User: How does this antibody Fv sit on its target, a DUF4936 domain-containing protein from unclassified Burkholderiales?

Target: MFIYFRLTGSRATEALQRLGAMQADLRARHPGLTARLLARTDSQDSTEPTWMEVYEHAHGLSEAFLADLRAAVQALPAGLIGPRHTESFAEFRLPTGHAT

Starting design: VH: DVKLQESGGGLVQPGGSLKLSCAASGFTVSDNLMSWVRQTPEKRLEWVAYILPDTDITYYPDTVKGRFTISRDNAKNTLYLQMNSLKEDTAMYYCARENPWSPTISGMDVWGAGTTVTVSS VL: DIQMTQSPSSLSASLGGKVTITCKASQDINKNLAWYQHKPGKGPRLLIHYASTLVPGIPSRFSGSGSGRDYSFSISNLEPEDIATYYCLQSYSLYTFGGGTKLEIK

Advisor: The structures and binding effects here are computed, so treat them as plausible estimates rather than measurements. HC and LC mark the antibody's heavy and light chains, each numbered sequentially.

The Fv grips a target helix and the loop before it. HC Leu33, Tyr50, Leu52, Pro53, Pro100 and Trp101 cover the helix at Ala12, Thr13, Leu16 and Gly20, while HC Tyr59 reaches target Gly9, Ala12 and Ser46. LC residues 91 to 95 hold target Ser10, Arg11 and Thr13. LC Asn32, HC Glu98 and LC Tyr50 hydrogen-bond to target Glu14, Gln17 and Arg18, respectively. This is our first template, the running best against which each mutant is compared.

User: What does HC Y59D do?

Advisor: Predicted binding is much weaker. The tyrosine lies against target Gly9 and Ala12 and hydrogen-bonds to the backbone of Gly9 and Ser46. With aspartate, the complex cannot be modelled reliably. A short, charged side chain probably supplies neither the ring's surface nor its reach.

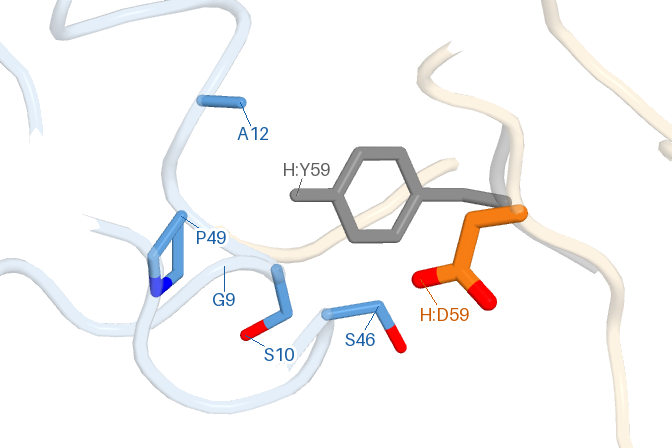
HC Y59D overlaid on the template's pose near target Gly9, Ala12 and Ser46, with the old side chain gray, the new one orange and target residues blue. The close-ups each come from a single predicted structure, whose polar contacts are dashed; the discussion ignores those that don't recur across predictions.

User: And HC D56P?

Advisor: This mutation makes predicted binding stronger. The aspartate has no lasting contact, whereas proline rests against target Thr41. Added packing, and perhaps a stiffer CDR-H2, seems to outweigh the loss of LC Tyr50's hydrogen bond to target Arg18. This mutant becomes the template.

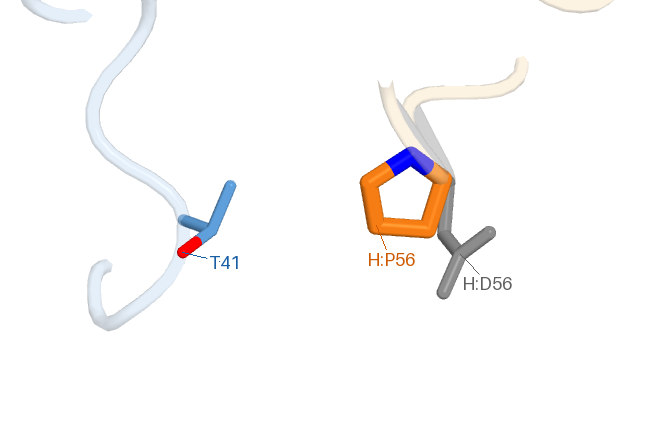
HC D56P beside target Thr41.

User: What about HC S106Y?

Advisor: Predicted binding is essentially unchanged. In CDR-H3, serine only grazes target Gln17, while tyrosine settles against it, and the bond from LC Tyr50 to target Arg18 returns. These extra contacts bring no evident benefit, so the template keeps serine.

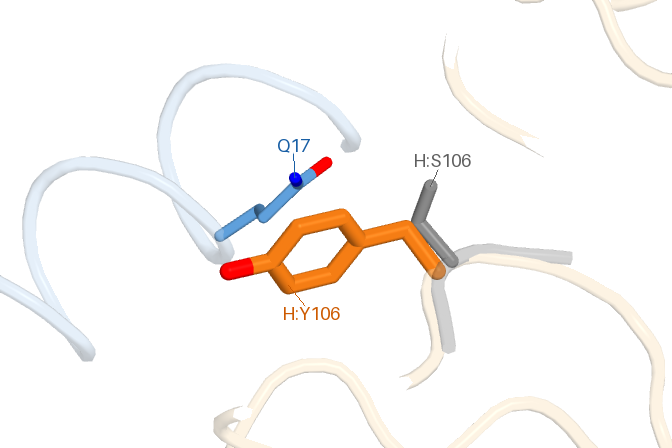
HC S106Y beside target Gln17.

User: How does LC Y95T fare?

Advisor: It leaves predicted binding far weaker. The CDR-L3 tyrosine leans on target Thr13, and the mutant has no dependable placement on the target. Threonine may be too small to fill the space the ring occupies.

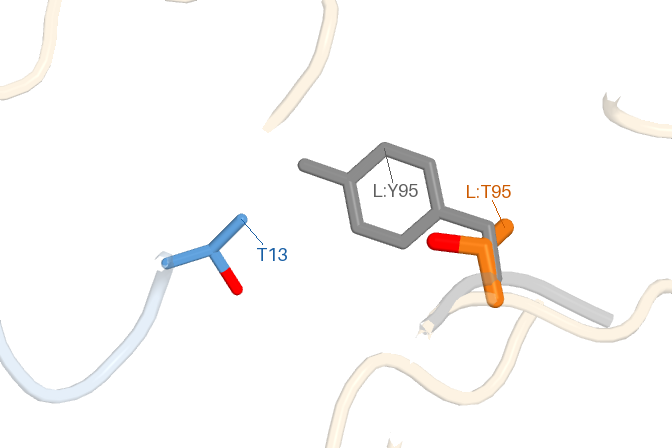
LC Y95T superimposed on the template's pose, with target Thr13.

User: Suppose HC L52Y, Y59L and P100R come together?

Advisor: Together they give much weaker predicted binding. In the template, HC Leu52 meets target Ala12, HC Tyr59 holds target Gly9 and Ser46, and HC Pro100 brushes target Leu16 and Gln17. The mutant's pose is too uncertain to read. Added bulk, a missing hydroxyl or a new charge could each be responsible.

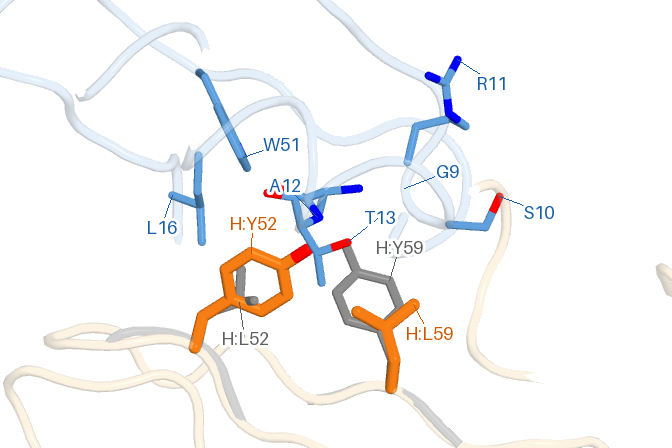
HC L52Y and Y59L overlaid on the template's pose near target Gly9, Ala12 and Leu16.

User: What happens with HC P56D and S106L plus LC N32S?

Advisor: Predicted binding is again far weaker. Restoring HC Asp56 gives up the packing on target Thr41, and HC Leu106 loses serine's faint touch on target Gln17. LC Ser32 keeps asparagine's hydrogen bond to target Glu14, and HC Trp101 gains one to the backbone of target Leu16. Removing the helpful proline probably contributes, but the three effects cannot be separated.

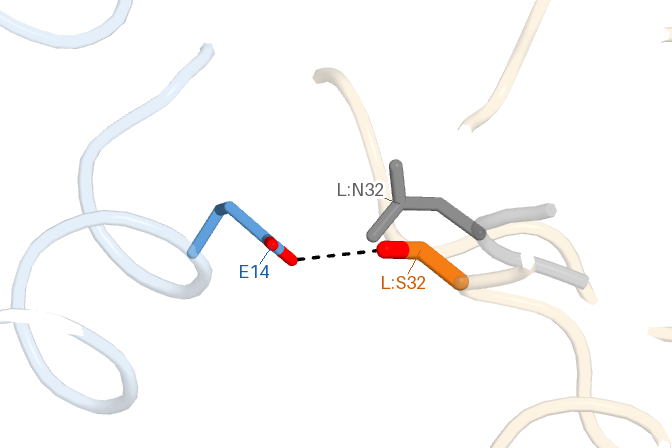
LC N32S beside target Glu14.

User: And LC L94T alone?

Advisor: The result is much weaker predicted binding. Like leucine, threonine contacts target Ser10 and forms a backbone-to-backbone hydrogen bond with it. Elsewhere, HC Tyr59 loses its bond to the backbone of target Ser46. A smaller, more polar residue may support this region less well, though the contacts hardly explain so large an effect.

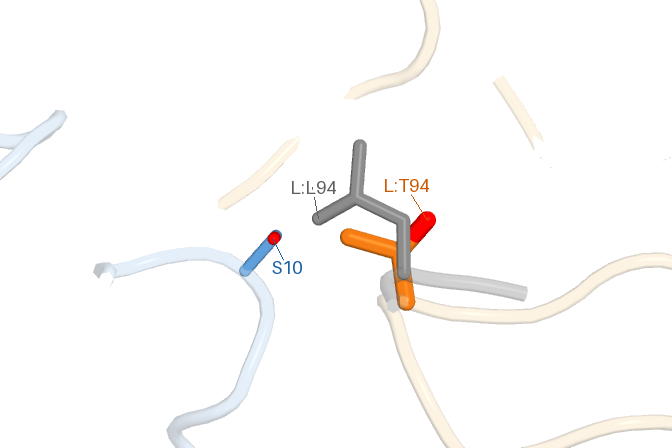
LC L94T beside target Ser10.

User: What does LC N32R change?

Advisor: Predicted binding gets weaker. In CDR-L1, the hydrogen bond to target Glu14 becomes a salt bridge, but the arginine also lies near the positive target Arg18. HC Ile57 picks up target Ala39, while HC Leu52 loses target Ala12, LC Tyr95 loses target Thr13, and HC Tyr59 loses its bond to target Ser46. Repulsion and a shifted fit plausibly cost more than the salt bridge returns.

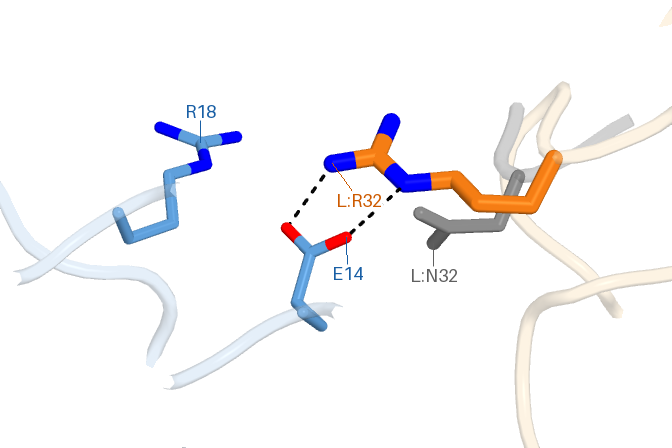
LC N32R with target Glu14 and Arg18.

User: How about LC Y92P, S93F and Y95R?

Advisor: For this mutant, predicted binding is far weaker. In the template, LC Tyr92 holds target Arg11 through packing and both backbone and side-chain hydrogen bonds, LC Ser93 bonds to target Ser10, and LC Tyr95 meets target Thr13. No trustworthy pose emerges once all three change. Losing two tyrosines and constraining the backbone with proline may disrupt CDR-L3, but no single mutation can be blamed.

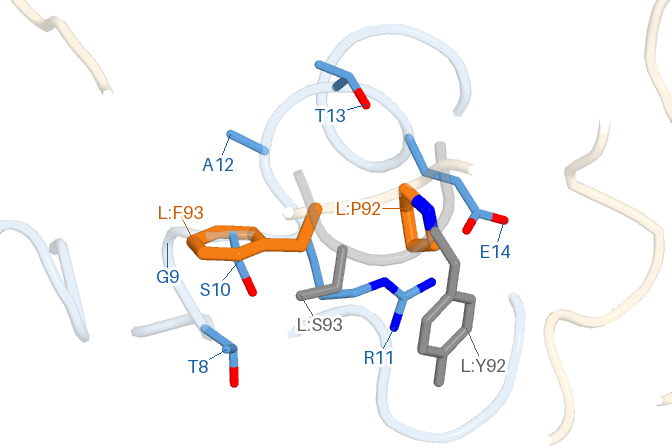
LC Y92P and S93F placed on the template's pose near target Ser10, Arg11 and Thr13.

User: What comes of HC L52F?

Advisor: Binding is predicted to be weaker. Leucine packs against target Ala12 alone, whereas phenylalanine also reaches target Thr13, Leu16 and Trp51. The wider contact does not explain the result, although the ring might crowd the helix.

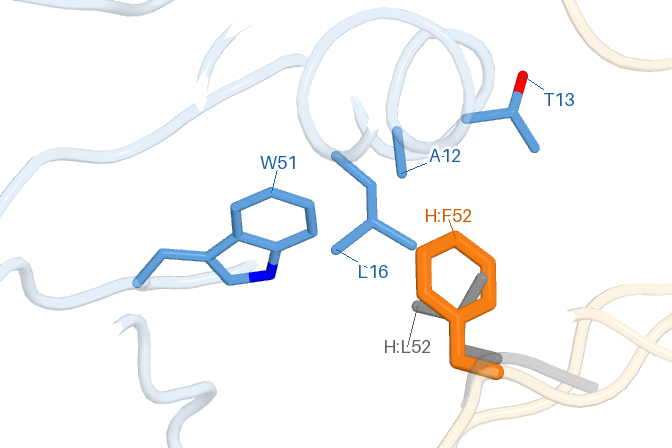
HC L52F among target Ala12, Thr13, Leu16 and Trp51.

User: And HC Y59W?

Advisor: Here too, predicted binding is weaker. Tryptophan keeps the packing against target Gly9 and Ser46 and adds Ser10 and Thr47, but the hydrogen bond to the Ser46 backbone disappears. The penalty is milder than with aspartate, suggesting that an aromatic ring does part of the job and tyrosine's hydroxyl adds to it.

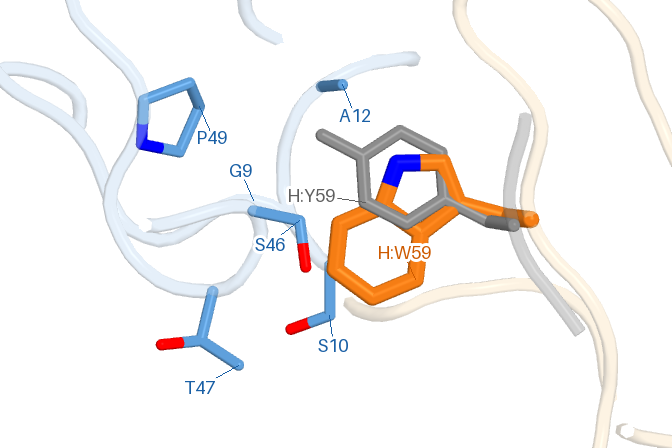
HC Y59W with target Gly9, Ser10, Ser46 and Thr47.

User: What is the effect of LC S93H?

Advisor: Predicted binding stays about level. Histidine preserves serine's hydrogen bond to target Ser10 and adds some packing there. The position seems to tolerate a larger polar residue, but the template stays as it is.

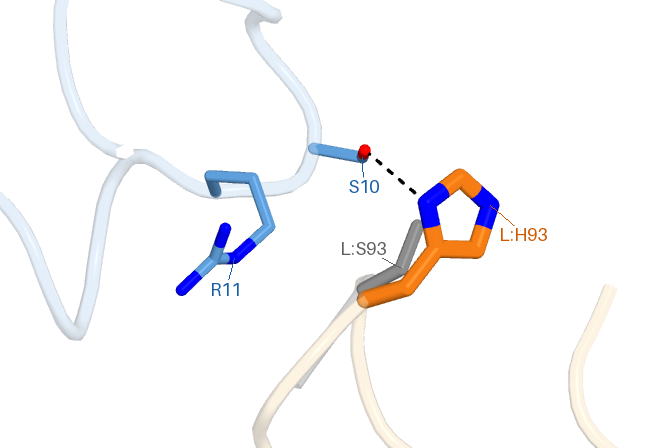
LC S93H near target Ser10 and Arg11.

User: How does LC L94F turn out?

Advisor: Predicted binding comes out stronger. Phenylalanine retains leucine's packing and backbone bond with target Ser10 and extends to target Gly9, while the LC Ser91 backbone regains a hydrogen bond to target Thr13. Taken with the threonine result, this suggests that a large hydrophobic side chain suits the position. The mutation joins HC D56P in the template.

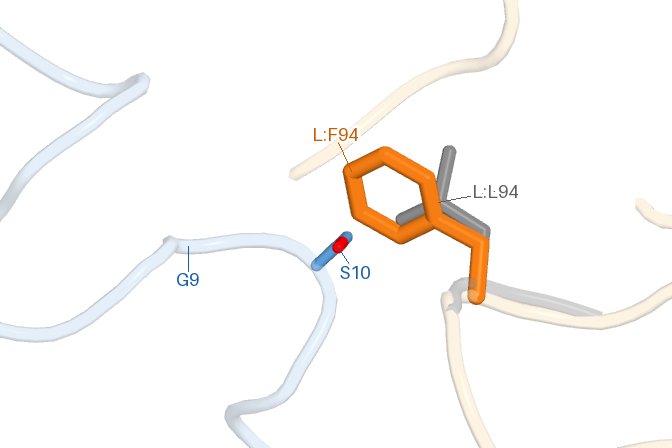
LC L94F beside target Gly9 and Ser10.

User: What about HC E98D and P100V with LC S93D?

Advisor: The combination gives stronger predicted binding and becomes the template. HC Glu98 has no steady contact by this stage, and its replacement lightly touches target Thr13 and Gln17. HC Val100 packs against target Leu16 and Gln17, which proline only skims, and LC Asp93 keeps the bond to target Ser10.

Against that, target Thr13 loses its packing with HC Tyr50 and its bond to LC Ser91, and target Gly9 loses LC Phe94. Valine's closer fit to the helix may drive the gain, but no mutant isolates it.

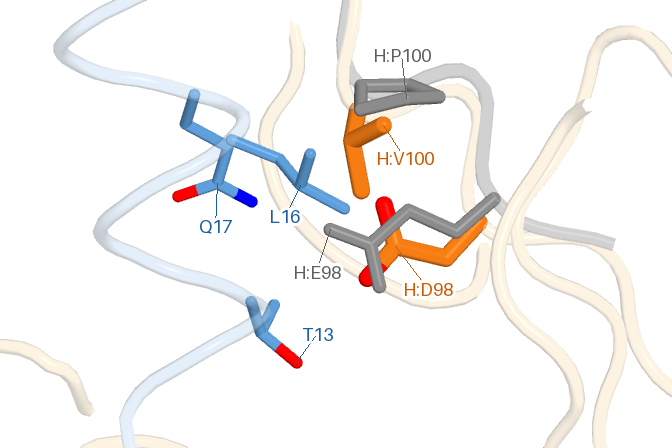
HC P100V and E98D with target Thr13, Leu16 and Gln17.

User: And HC Y50D and P53S with LC F94A?

Advisor: Predicted binding is much weaker, so the template stands. Beforehand, HC Tyr50 sits loosely by target Gly9, Ser10, Ala12 and Thr13, HC Pro53 rests on target Leu16, and LC Phe94 holds target Ser10. The mutant cannot be positioned with confidence. All three mutations remove nonpolar surface, a likely cause, though their shares are unknown.

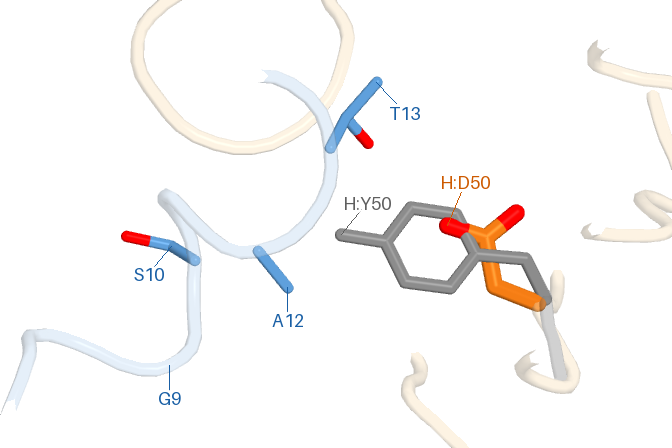
HC Y50D overlaid on the template's pose near target Gly9, Ser10, Ala12 and Thr13.

User: Which design is best overall?

Advisor: The one carrying HC D56P, E98D and P100V with LC S93D and L94F. Its predicted binding is far stronger than the starting design's, and its interface is modelled with confidence.

Final design: VH: DVKLQESGGGLVQPGGSLKLSCAASGFTVSDNLMSWVRQTPEKRLEWVAYILPDTPITYYPDTVKGRFTISRDNAKNTLYLQMNSLKEDTAMYYCARDNVWSPTISGMDVWGAGTTVTVSS VL: DIQMTQSPSSLSASLGGKVTITCKASQDINKNLAWYQHKPGKGPRLLIHYASTLVPGIPSRFSGSGSGRDYSFSISNLEPEDIATYYCLQSYDFYTFGGGTKLEIK

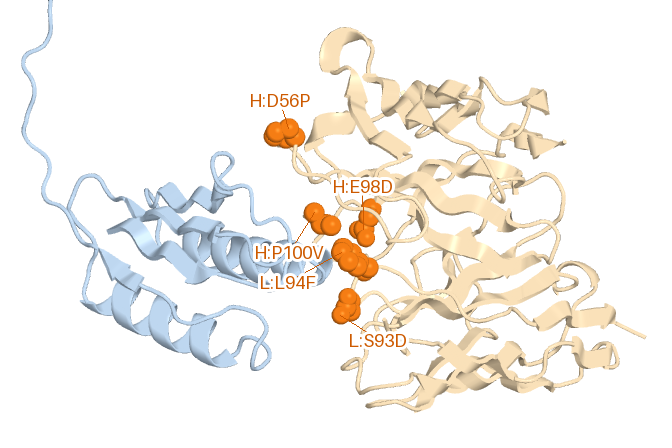
The whole final complex, with the target pale blue, the binder pale orange and side chains that differ from the start as orange spheres.

User: So what does this target want from a binder?

Advisor: At the target's loops, the predictions favor aromatic packing paired with hydrogen bonds: tyrosine at HC 59 for Gly9 and the Ser46 backbone, and phenylalanine at LC 94 for Ser10. LC Tyr92 holds target Arg11, while LC 93 accepts several polar partners for target Ser10. LC 95 prefers tyrosine to threonine.

Along the helix, they favor compact hydrophobic residues, with HC Leu52 on target Ala12 and HC Pro53 and Val100 on target Leu16, although the last two are only changed in combinations. The best design also keeps HC Trp101 over target Leu16 and Gly20, and uses neutral hydrogen-bonding residues, LC Asn32 and Tyr50, for the charged target Glu14 and Arg18. Proline is favored over aspartate at HC 56, even though its packing on target Thr41 is not among the final contacts.

The predictions argue against shrinking HC 59, LC 94 or LC 95, enlarging HC 52 or HC 59, and placing a positive charge at LC 32 beside target Arg18. Extra contacts alone do not ensure stronger predicted binding.